# An antibody Fv against a PriB/PriC domain protein

Our target was a primosomal replication protein PriB/PriC domain protein from Gammaproteobacteria, possibly just one domain of it. The site was a mostly helical surface with adjoining loops.

Target sequence: MALTAQQMVDKYLEAEVAVLDGRSVTFGGRTLTMENLAEIRAGRVEWERRLAAERARVAGQPSGFSLADFL

Starting Fv: VH: EVQLVESGGGVVQPGRSLRLSCAASGFTLSDYSMHWVRQAPGKGLEWVAVITRGRGNKYYADSVKGRFTISRDNSKSTLYLQMNNLRAEDTAVYYCARELGGSSDDFSPSGWSMAYWGQGTLVTVSS VL: QSVLTQPPSVSAAPGQKVTISCSGSSSNTVIPFVSWYQQLPGTAPKLLIYDNSKRASGIPDRFSGSKSGTSATLGITGLQTGDEADYYCGTLEVSLSRYVFGGGTKLTVL

Folding the sequences together gives this model.
């Protein structure tokens, strides 16, 4: 079953909090721990980027603009 | 039944050290993430530090990193905050707090929500 | 700098309703697991809402929480003079492994 970008961000956030608390988490058939924190963060950042792009398209903003273009 | 009682506050000169204690009862200290939060007079809440459940990973606010150390002694059920090189801006009431987690069957990701708080202990750093 | 922005104050008469907003900055657009705390004058903070919308034990249902995007809202209906307090939002800033509080909102019941 496909998850939305927001749902993926939420799953990565849950995993990140769990490993920060010193626990392990099962994610995508793998057991992740504090040793995997960088990978978990990279996944969250990627899905946050996808979510932001989705929101820009819904709001009618052209992709390719950045915050620097508006300042 | 859950009780947290801070102690060790007082008036100290800048550059000096002070150790705060938080006596915990009604729960096993290492089963919960424990926090220090401070509030300068007339100001808002500022999170200071956490020691997480279990192994006890430690994280600090940037404003205290390198100067403050959170620790606990599970046999004494006591949380500590060692404060070195104190500055005037460290003047505040210091609270210890426990995360929501633990005994609730309706436990969800708390995000370090702090459900139990002590009464606070005042630290004044005066020059 | 607070990464969570709250209005400095709100006011309303007894029996009225208010909302208090809590917004993340652009550098911290994700505000997961938002909590709300009440601090009555001279007392320690008290947890009202956790996990965005769940009431803590013993908190009456006239207190409610919600989250939309990068913003969270505390709602209080049926205002009482005893609700006059400071209100703080809080969240785990996960990327920096730290907890942050908003700057606080003073609620005055007139």

The site included helical residues L13, E14, E16, V17, L20, D21 and R41, and loop residues G22, R23 and M34. Antibody residues are marked VH or VL and numbered sequentially along each chain.

Every structure and outcome here was predicted by a model, so treat them as plausible but untested. We compared each step with the parent sequence, the best design up to that point. The starting Fv had no reliable modelled pose.

## The VL loops and the helical face

Step 1 combined VH D105→P in CDR-H3, VL A56→P in CDR-L2 and VL V94→L in CDR-L3, and ranked about level with the parent sequence. The pose stayed uncertain, leaving no contacts to interpret, and we kept none of the swaps.

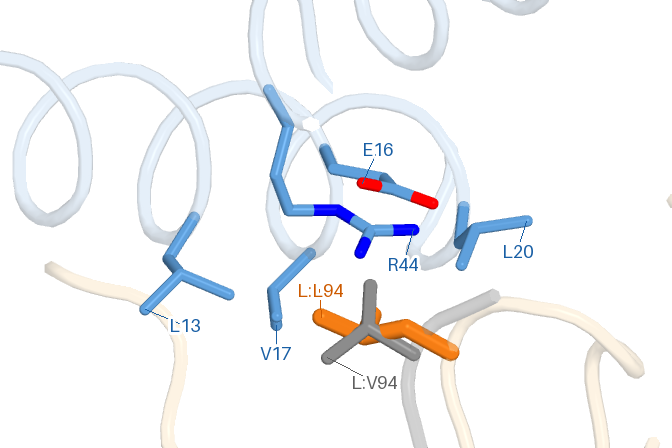
VL V94→L near target L13, E16 and R44, with the old side chain gray, the new one orange and target residues blue. Dashes in these pictures mark polar contacts in a single prediction; only those that persist from model to model count as bonds in the text.

Step 2 paired VL F33→Y in CDR-L1 with VL V94→L, and predicted affinity hardly moved. The model still could not place the Fv, so the parent sequence stayed.

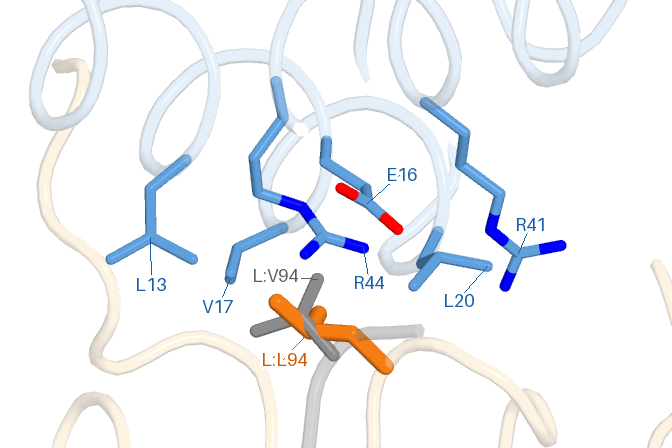
VL V94→L near target L13, E16 and R41.

Step 3, VL V30→P in CDR-L1, also ranked about the same. The proline found no consistent partner on the target and was dropped.

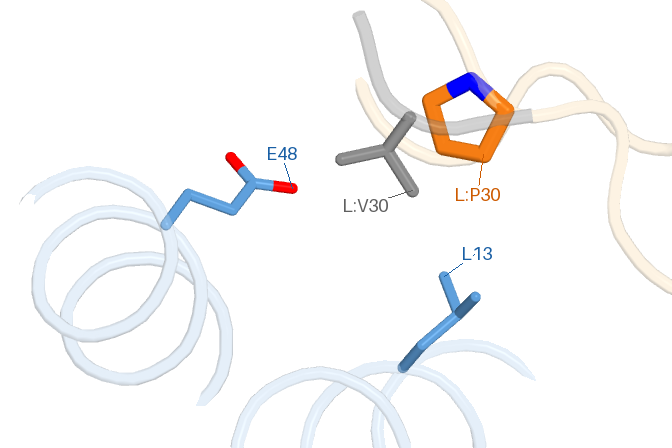
VL V30→P near target L13 and E48.

Step 4 tried VL F33→Y alone, and it outperformed the parent sequence in silico. Where the phenylalanine had no dependable placement, the tyrosine lay against target V17. An aromatic ring suits that nonpolar patch, and the hydroxyl may suit its polar rim, although no hydrogen bond appeared. The contacts did not explain why this swap had brought no gain alongside VL V94→L. We carried the tyrosine forward.

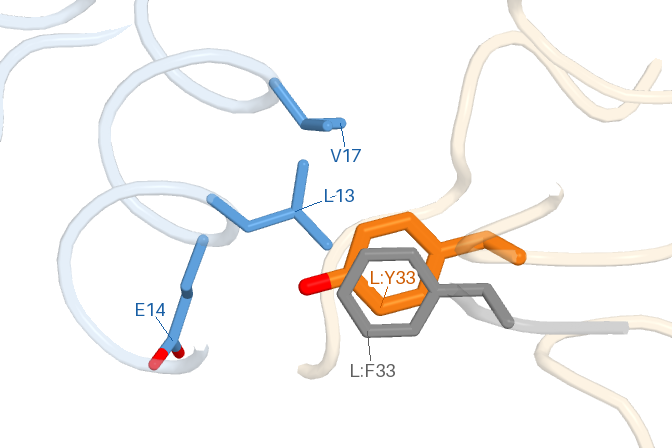
VL F33→Y near target L13, E14 and V17.

## Around target D21 and R41

Step 5 made two CDR-H3 swaps, VH E99→Q and VH W112→F, and gave a far better predicted binder. The glutamate had put a negative charge beside target D21, whereas the similarly sized, neutral glutamine hydrogen-bonded to it. The phenylalanine gave up tryptophan's hydrogen bond to D21, but still covered target L20 and D21 and now reached V17. VH Y59 gained a hydrogen bond to the target L20 backbone, while VH R53 left D21.

Relief of charge repulsion was a likely contributor, though neither swap was tested alone. Both entered the parent sequence.

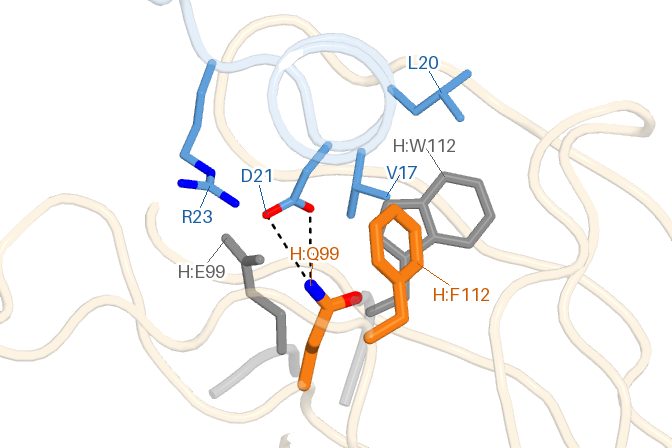
VH W112→F and VH E99→Q near target V17, L20 and D21.

With step 6, VL S97→D in CDR-L3, predicted affinity was lower. The serine's hydrogen bond to target R41 became a salt bridge, which sounds attractive. But a carboxylate is costly to strip of water, and the new pairing may not have repaid that cost. We kept the serine.

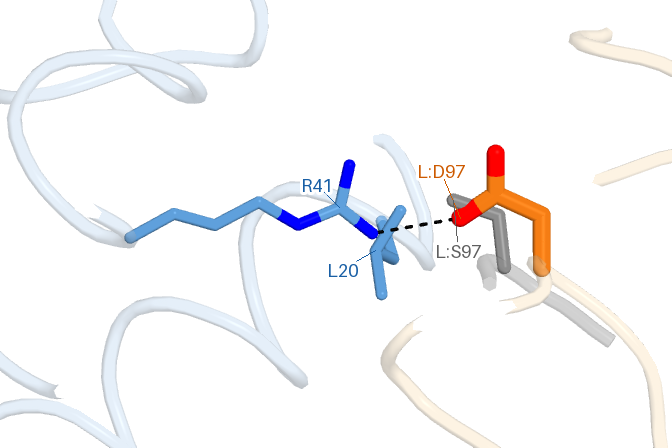
VL S97→D near target L20 and R41.

Step 7 brought together VH P109→V, VL L92→P and VL S97→Y, and ranked far lower. In the parent sequence, VH P109 had grazed target R23, VL L92 had rested on V17, and VL S97 had bonded to R41. Now there was no reliable pose. Altered loop shapes or the tyrosine's bulk could have been responsible, and all were discarded.

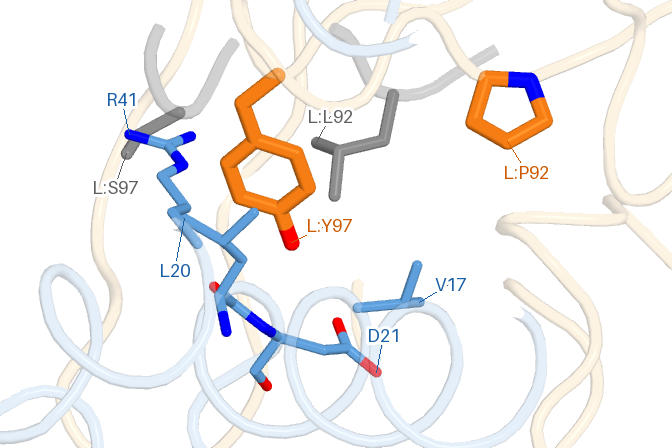
VL S97→Y and VL L92→P near target V17, L20 and R41.

Step 8, VH S33→P in CDR-H1, was much less likely to bind, by the model. Serine had hydrogen-bonded to target D21, while proline only brushed it. Proline cannot donate a hydrogen bond and also constrains the backbone, and either effect could have hurt. The serine stayed.

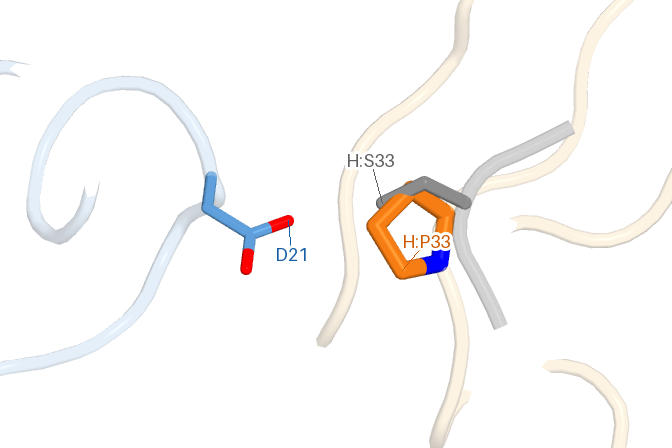
VH S33→P near target D21.

## CDR-H2 and the VL rim

Step 9, VH N57→L with VH M114→L, left predicted affinity essentially unchanged. The CDR-H2 asparagine had skimmed target V19, L20, G22 and M34, and its replacement settled on M34, a natural nonpolar partner. VH R55 gained a salt bridge with target E35, while VH 114 had no stable contact either way. The new contacts brought no net gain, and we kept neither swap.

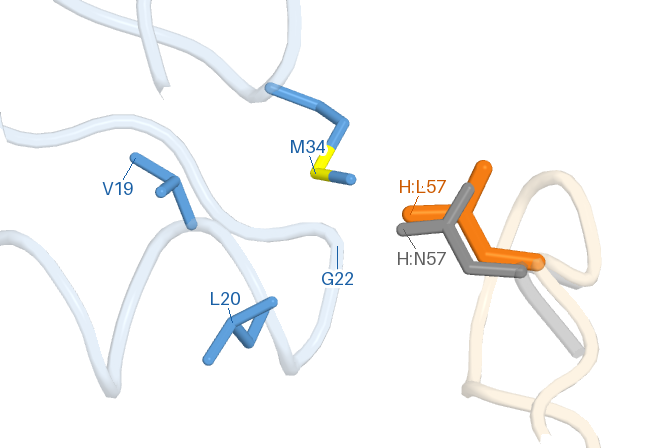
VH N57→L near target V19, L20, G22 and M34.

Step 10 combined VH Q99→D, VL V94→L and VL S97→A, and underperformed in silico. The aspartate replaced a hydrogen bond to target D21 with a like charge. The leucine traded target L13 for R44, keeping its E16 contact and backbone bond to R41. The alanine lost the serine's bond to R41 and just reached target L20. Repulsion was a plausible cause, though not isolated, and the parent sequence stood.

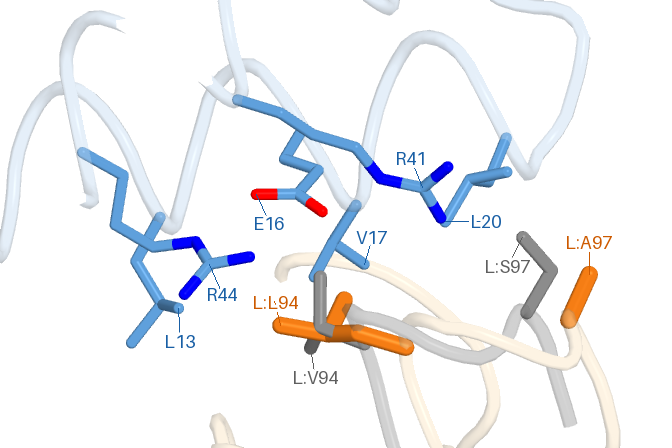
VL V94→L and VL S97→A near target L13, E16, L20, R41 and R44.

A poorer predicted binder came from step 11, with VL I31→L, VL Y33→F and VL V94→L. VL 31 made no lasting contact before or after, and VL L94 again shifted from target L13 to R44. The phenylalanine touched target L13 and E14 as well as V17, yet lacked the hydroxyl that had helped in step 4. We set these swaps aside.

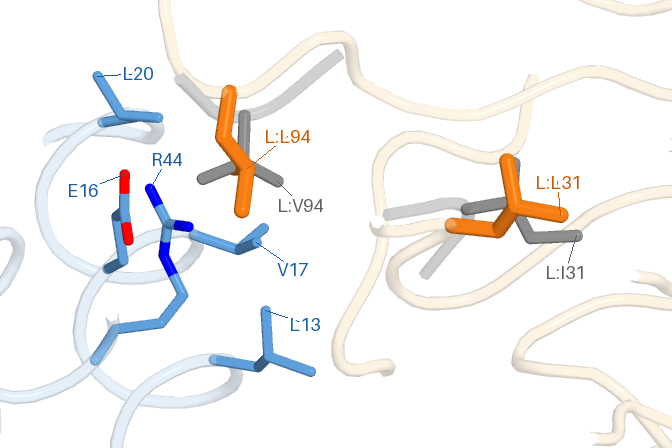
VL V94→L and VL I31→L near target L13, E16 and R44.

Step 12, VH S33→A, VH T52→D and VL L96→S, ranked much lower, and the model lost a dependable pose. VH S33 had bonded to target D21, VH T52 had pressed against it, and VL L96 had only grazed R41. Removing a donor while adding an acid probably made the D21 pocket inhospitable. None was retained.

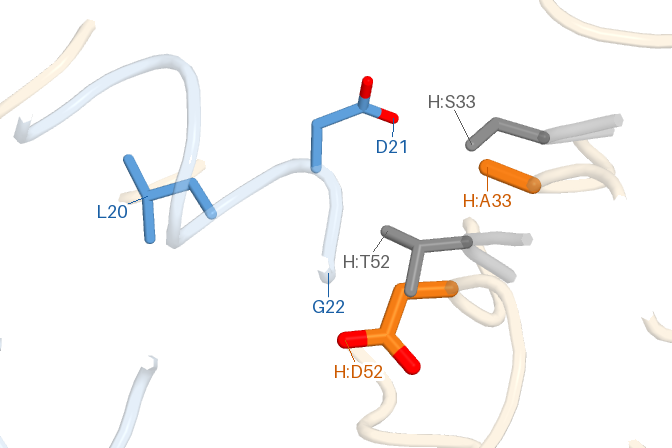
VH T52→D and VH S33→A near target L20, D21 and G22.

For step 13, VH T52→I, VH S108→I and VL S97→A, the ranking held about steady. VH I52 still leaned on target D21, but the serines' hydrogen bonds to R23 and R41 disappeared. VH R53 gained contact with D21 and a bond to the target G22 backbone, and VH F107 met target A18. Meanwhile VH Y59 let go of L20, and VL V94 of L13. Gains and losses may have cancelled, and the parent sequence remained.

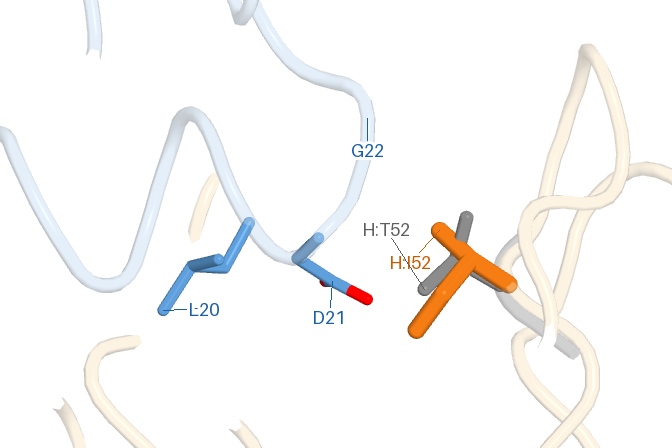
VH T52→I near target L20, D21 and G22.

## The R23 loop and CDR-H3

Step 14, VH R53→E in CDR-H2, ranked lower. The arginine had lain against target R23 despite their shared charge, so reversing it might look sensible. Instead, the glutamate lost that packing and ended up near acidic target D21, presumably meeting repulsion there. We kept the arginine.

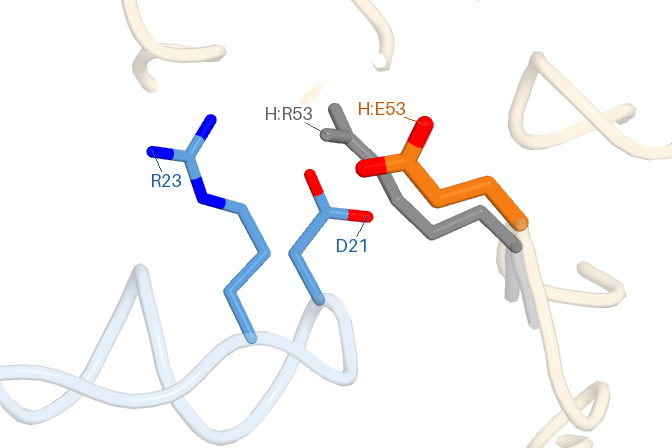
VH R53→E near target D21 and R23.

Step 15 joined VH G101→A, VH M114→L and VL S97→A, and predicted affinity was higher. Neither CDR-H3 position contacted the target consistently, before or after. The VL alanine again exchanged a bond to target R41 for a light touch on L20.

Elsewhere, the VH P109 backbone bonded to target R23, VH S110 bonded to target E14, and VL Y33 extended onto E14, while VH F112 left L20. The VH swaps may have reshaped the loop from within, since alanine restricts a backbone more than glycine does. No single swap could be credited, and all three joined the parent sequence.

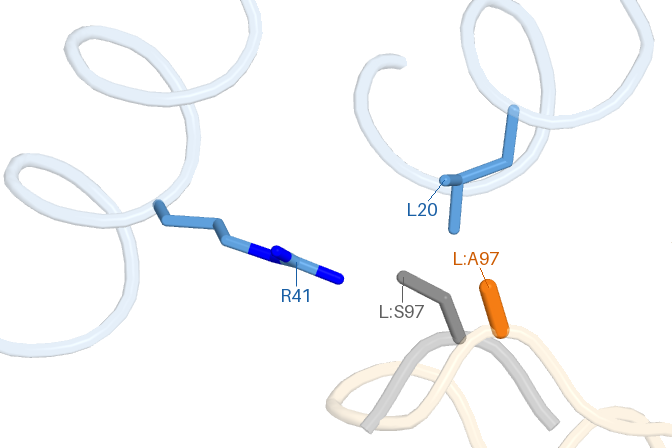
VL S97→A near target L20 and R41.

Step 16, VH R53→T, fell far behind in silico. The short threonine only skimmed target D21, G22 and R23. The bonds from VH S108 and VH P109 to R23 vanished, as did that from VH S110 to E14. Together with step 14, this suggested that arginine's long side chain helped hold R23 in place. The arginine stayed.

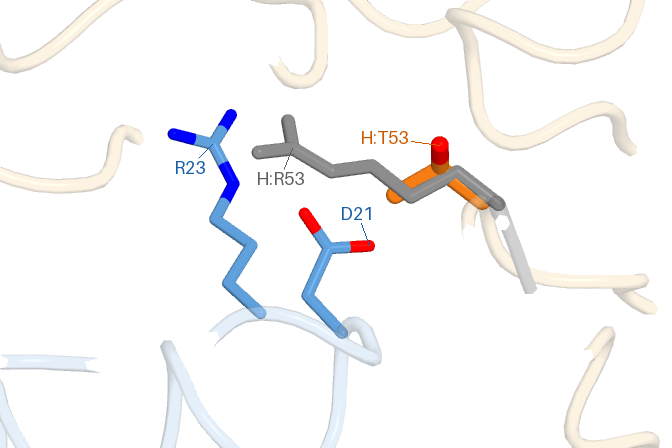
VH R53→T near target D21 and R23.

Step 17, VH Q99→D with VL Y33→F, was far less likely to bind, by the model. An acid again faced target D21 in place of a hydrogen bond. The phenylalanine kept the tyrosine's contacts with target E14 and V17, but VH F112 lost V17. Both swaps echoed earlier setbacks, and neither was kept.

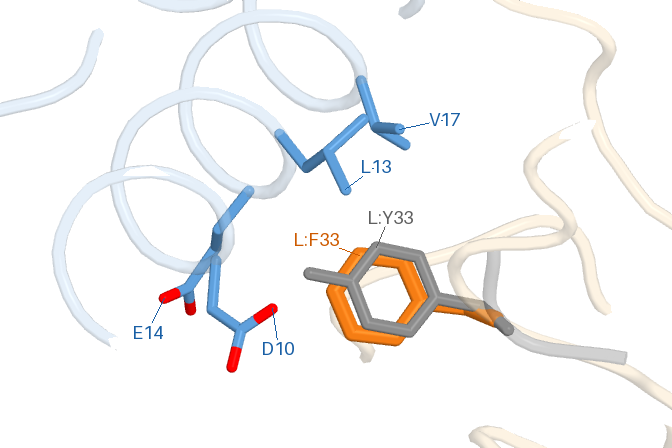
VL Y33→F near target L13, E14 and V17.

Step 18, VH Y59→M with VH Q99→N, gave a much poorer predicted binder. Methionine still touched target L20 but lacked the hydroxyl to bond to its backbone. Asparagine preserved the bond to target D21, though its shorter reach may have shifted CDR-H3, since VH S110 lost its bond to E14. Either swap could have mattered, and we rejected both.

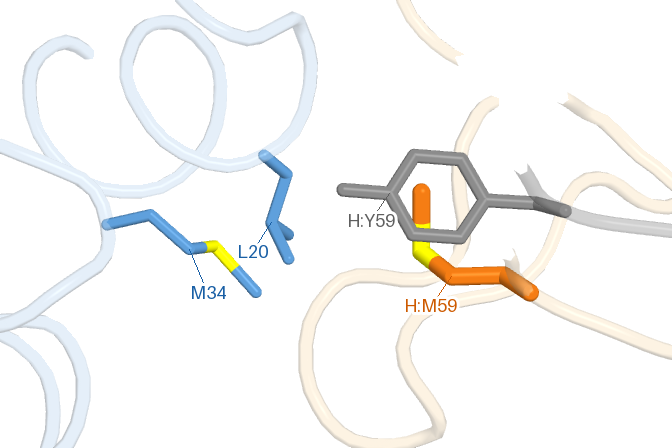
VH Y59→M near target L20 and M34.

## The whole interface

The best design came from step 15. It carried VH E99→Q, VH G101→A, VH W112→F, VH M114→L, VL F33→Y and VL S97→A, ranked far higher than the start, and had a confidently predicted interface.

Final Fv: VH: EVQLVESGGGVVQPGRSLRLSCAASGFTLSDYSMHWVRQAPGKGLEWVAVITRGRGNKYYADSVKGRFTISRDNSKSTLYLQMNNLRAEDTAVYYCARQLAGSSDDFSPSGFSLAYWGQGTLVTVSS VL: QSVLTQPPSVSAAPGQKVTISCSGSSSNTVIPYVSWYQQLPGTAPKLLIYDNSKRASGIPDRFSGSKSGTSATLGITGLQTGDEADYYCGTLEVSLARYVFGGGTKLTVL

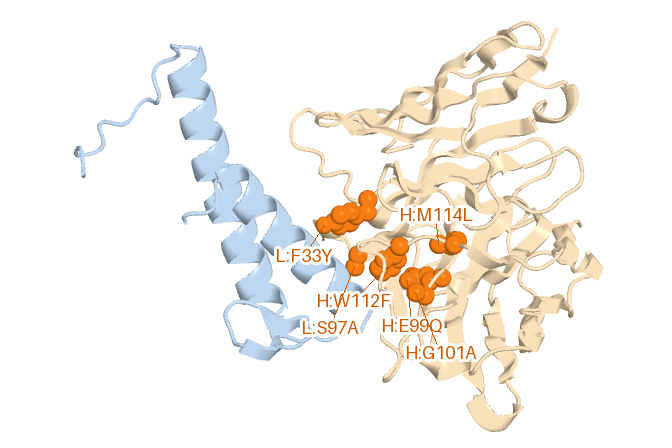
The final complex, with the target pale blue, the binder pale orange and side chains that differ from the start as orange spheres.

So what did the predictions favor? Around target D21, they favored neutral hydrogen-bond donors at VH S33 and VH Q99, with VH T52 packed alongside. Along target L13 and V17, they favored nonpolar and aromatic cover from VL V30, VL P32, VL Y33, VL L92, VL V94 and VH F112.

At the edges, the preferred design used hydroxyls: VH Y59 to the target L20 backbone, VH S108 to R23 and VH S110 to E14. Target R23 also took a long arginine at VH 53 and a backbone bond from VH P109. Target R41 was held by the backbone of VL V94 and VL S95, so a small, neutral residue sufficed at VL 97.

The predictions argued against acids near target D21, proline at VH 33, shortening VH R53, and aspartate at VL 97 despite its salt bridge.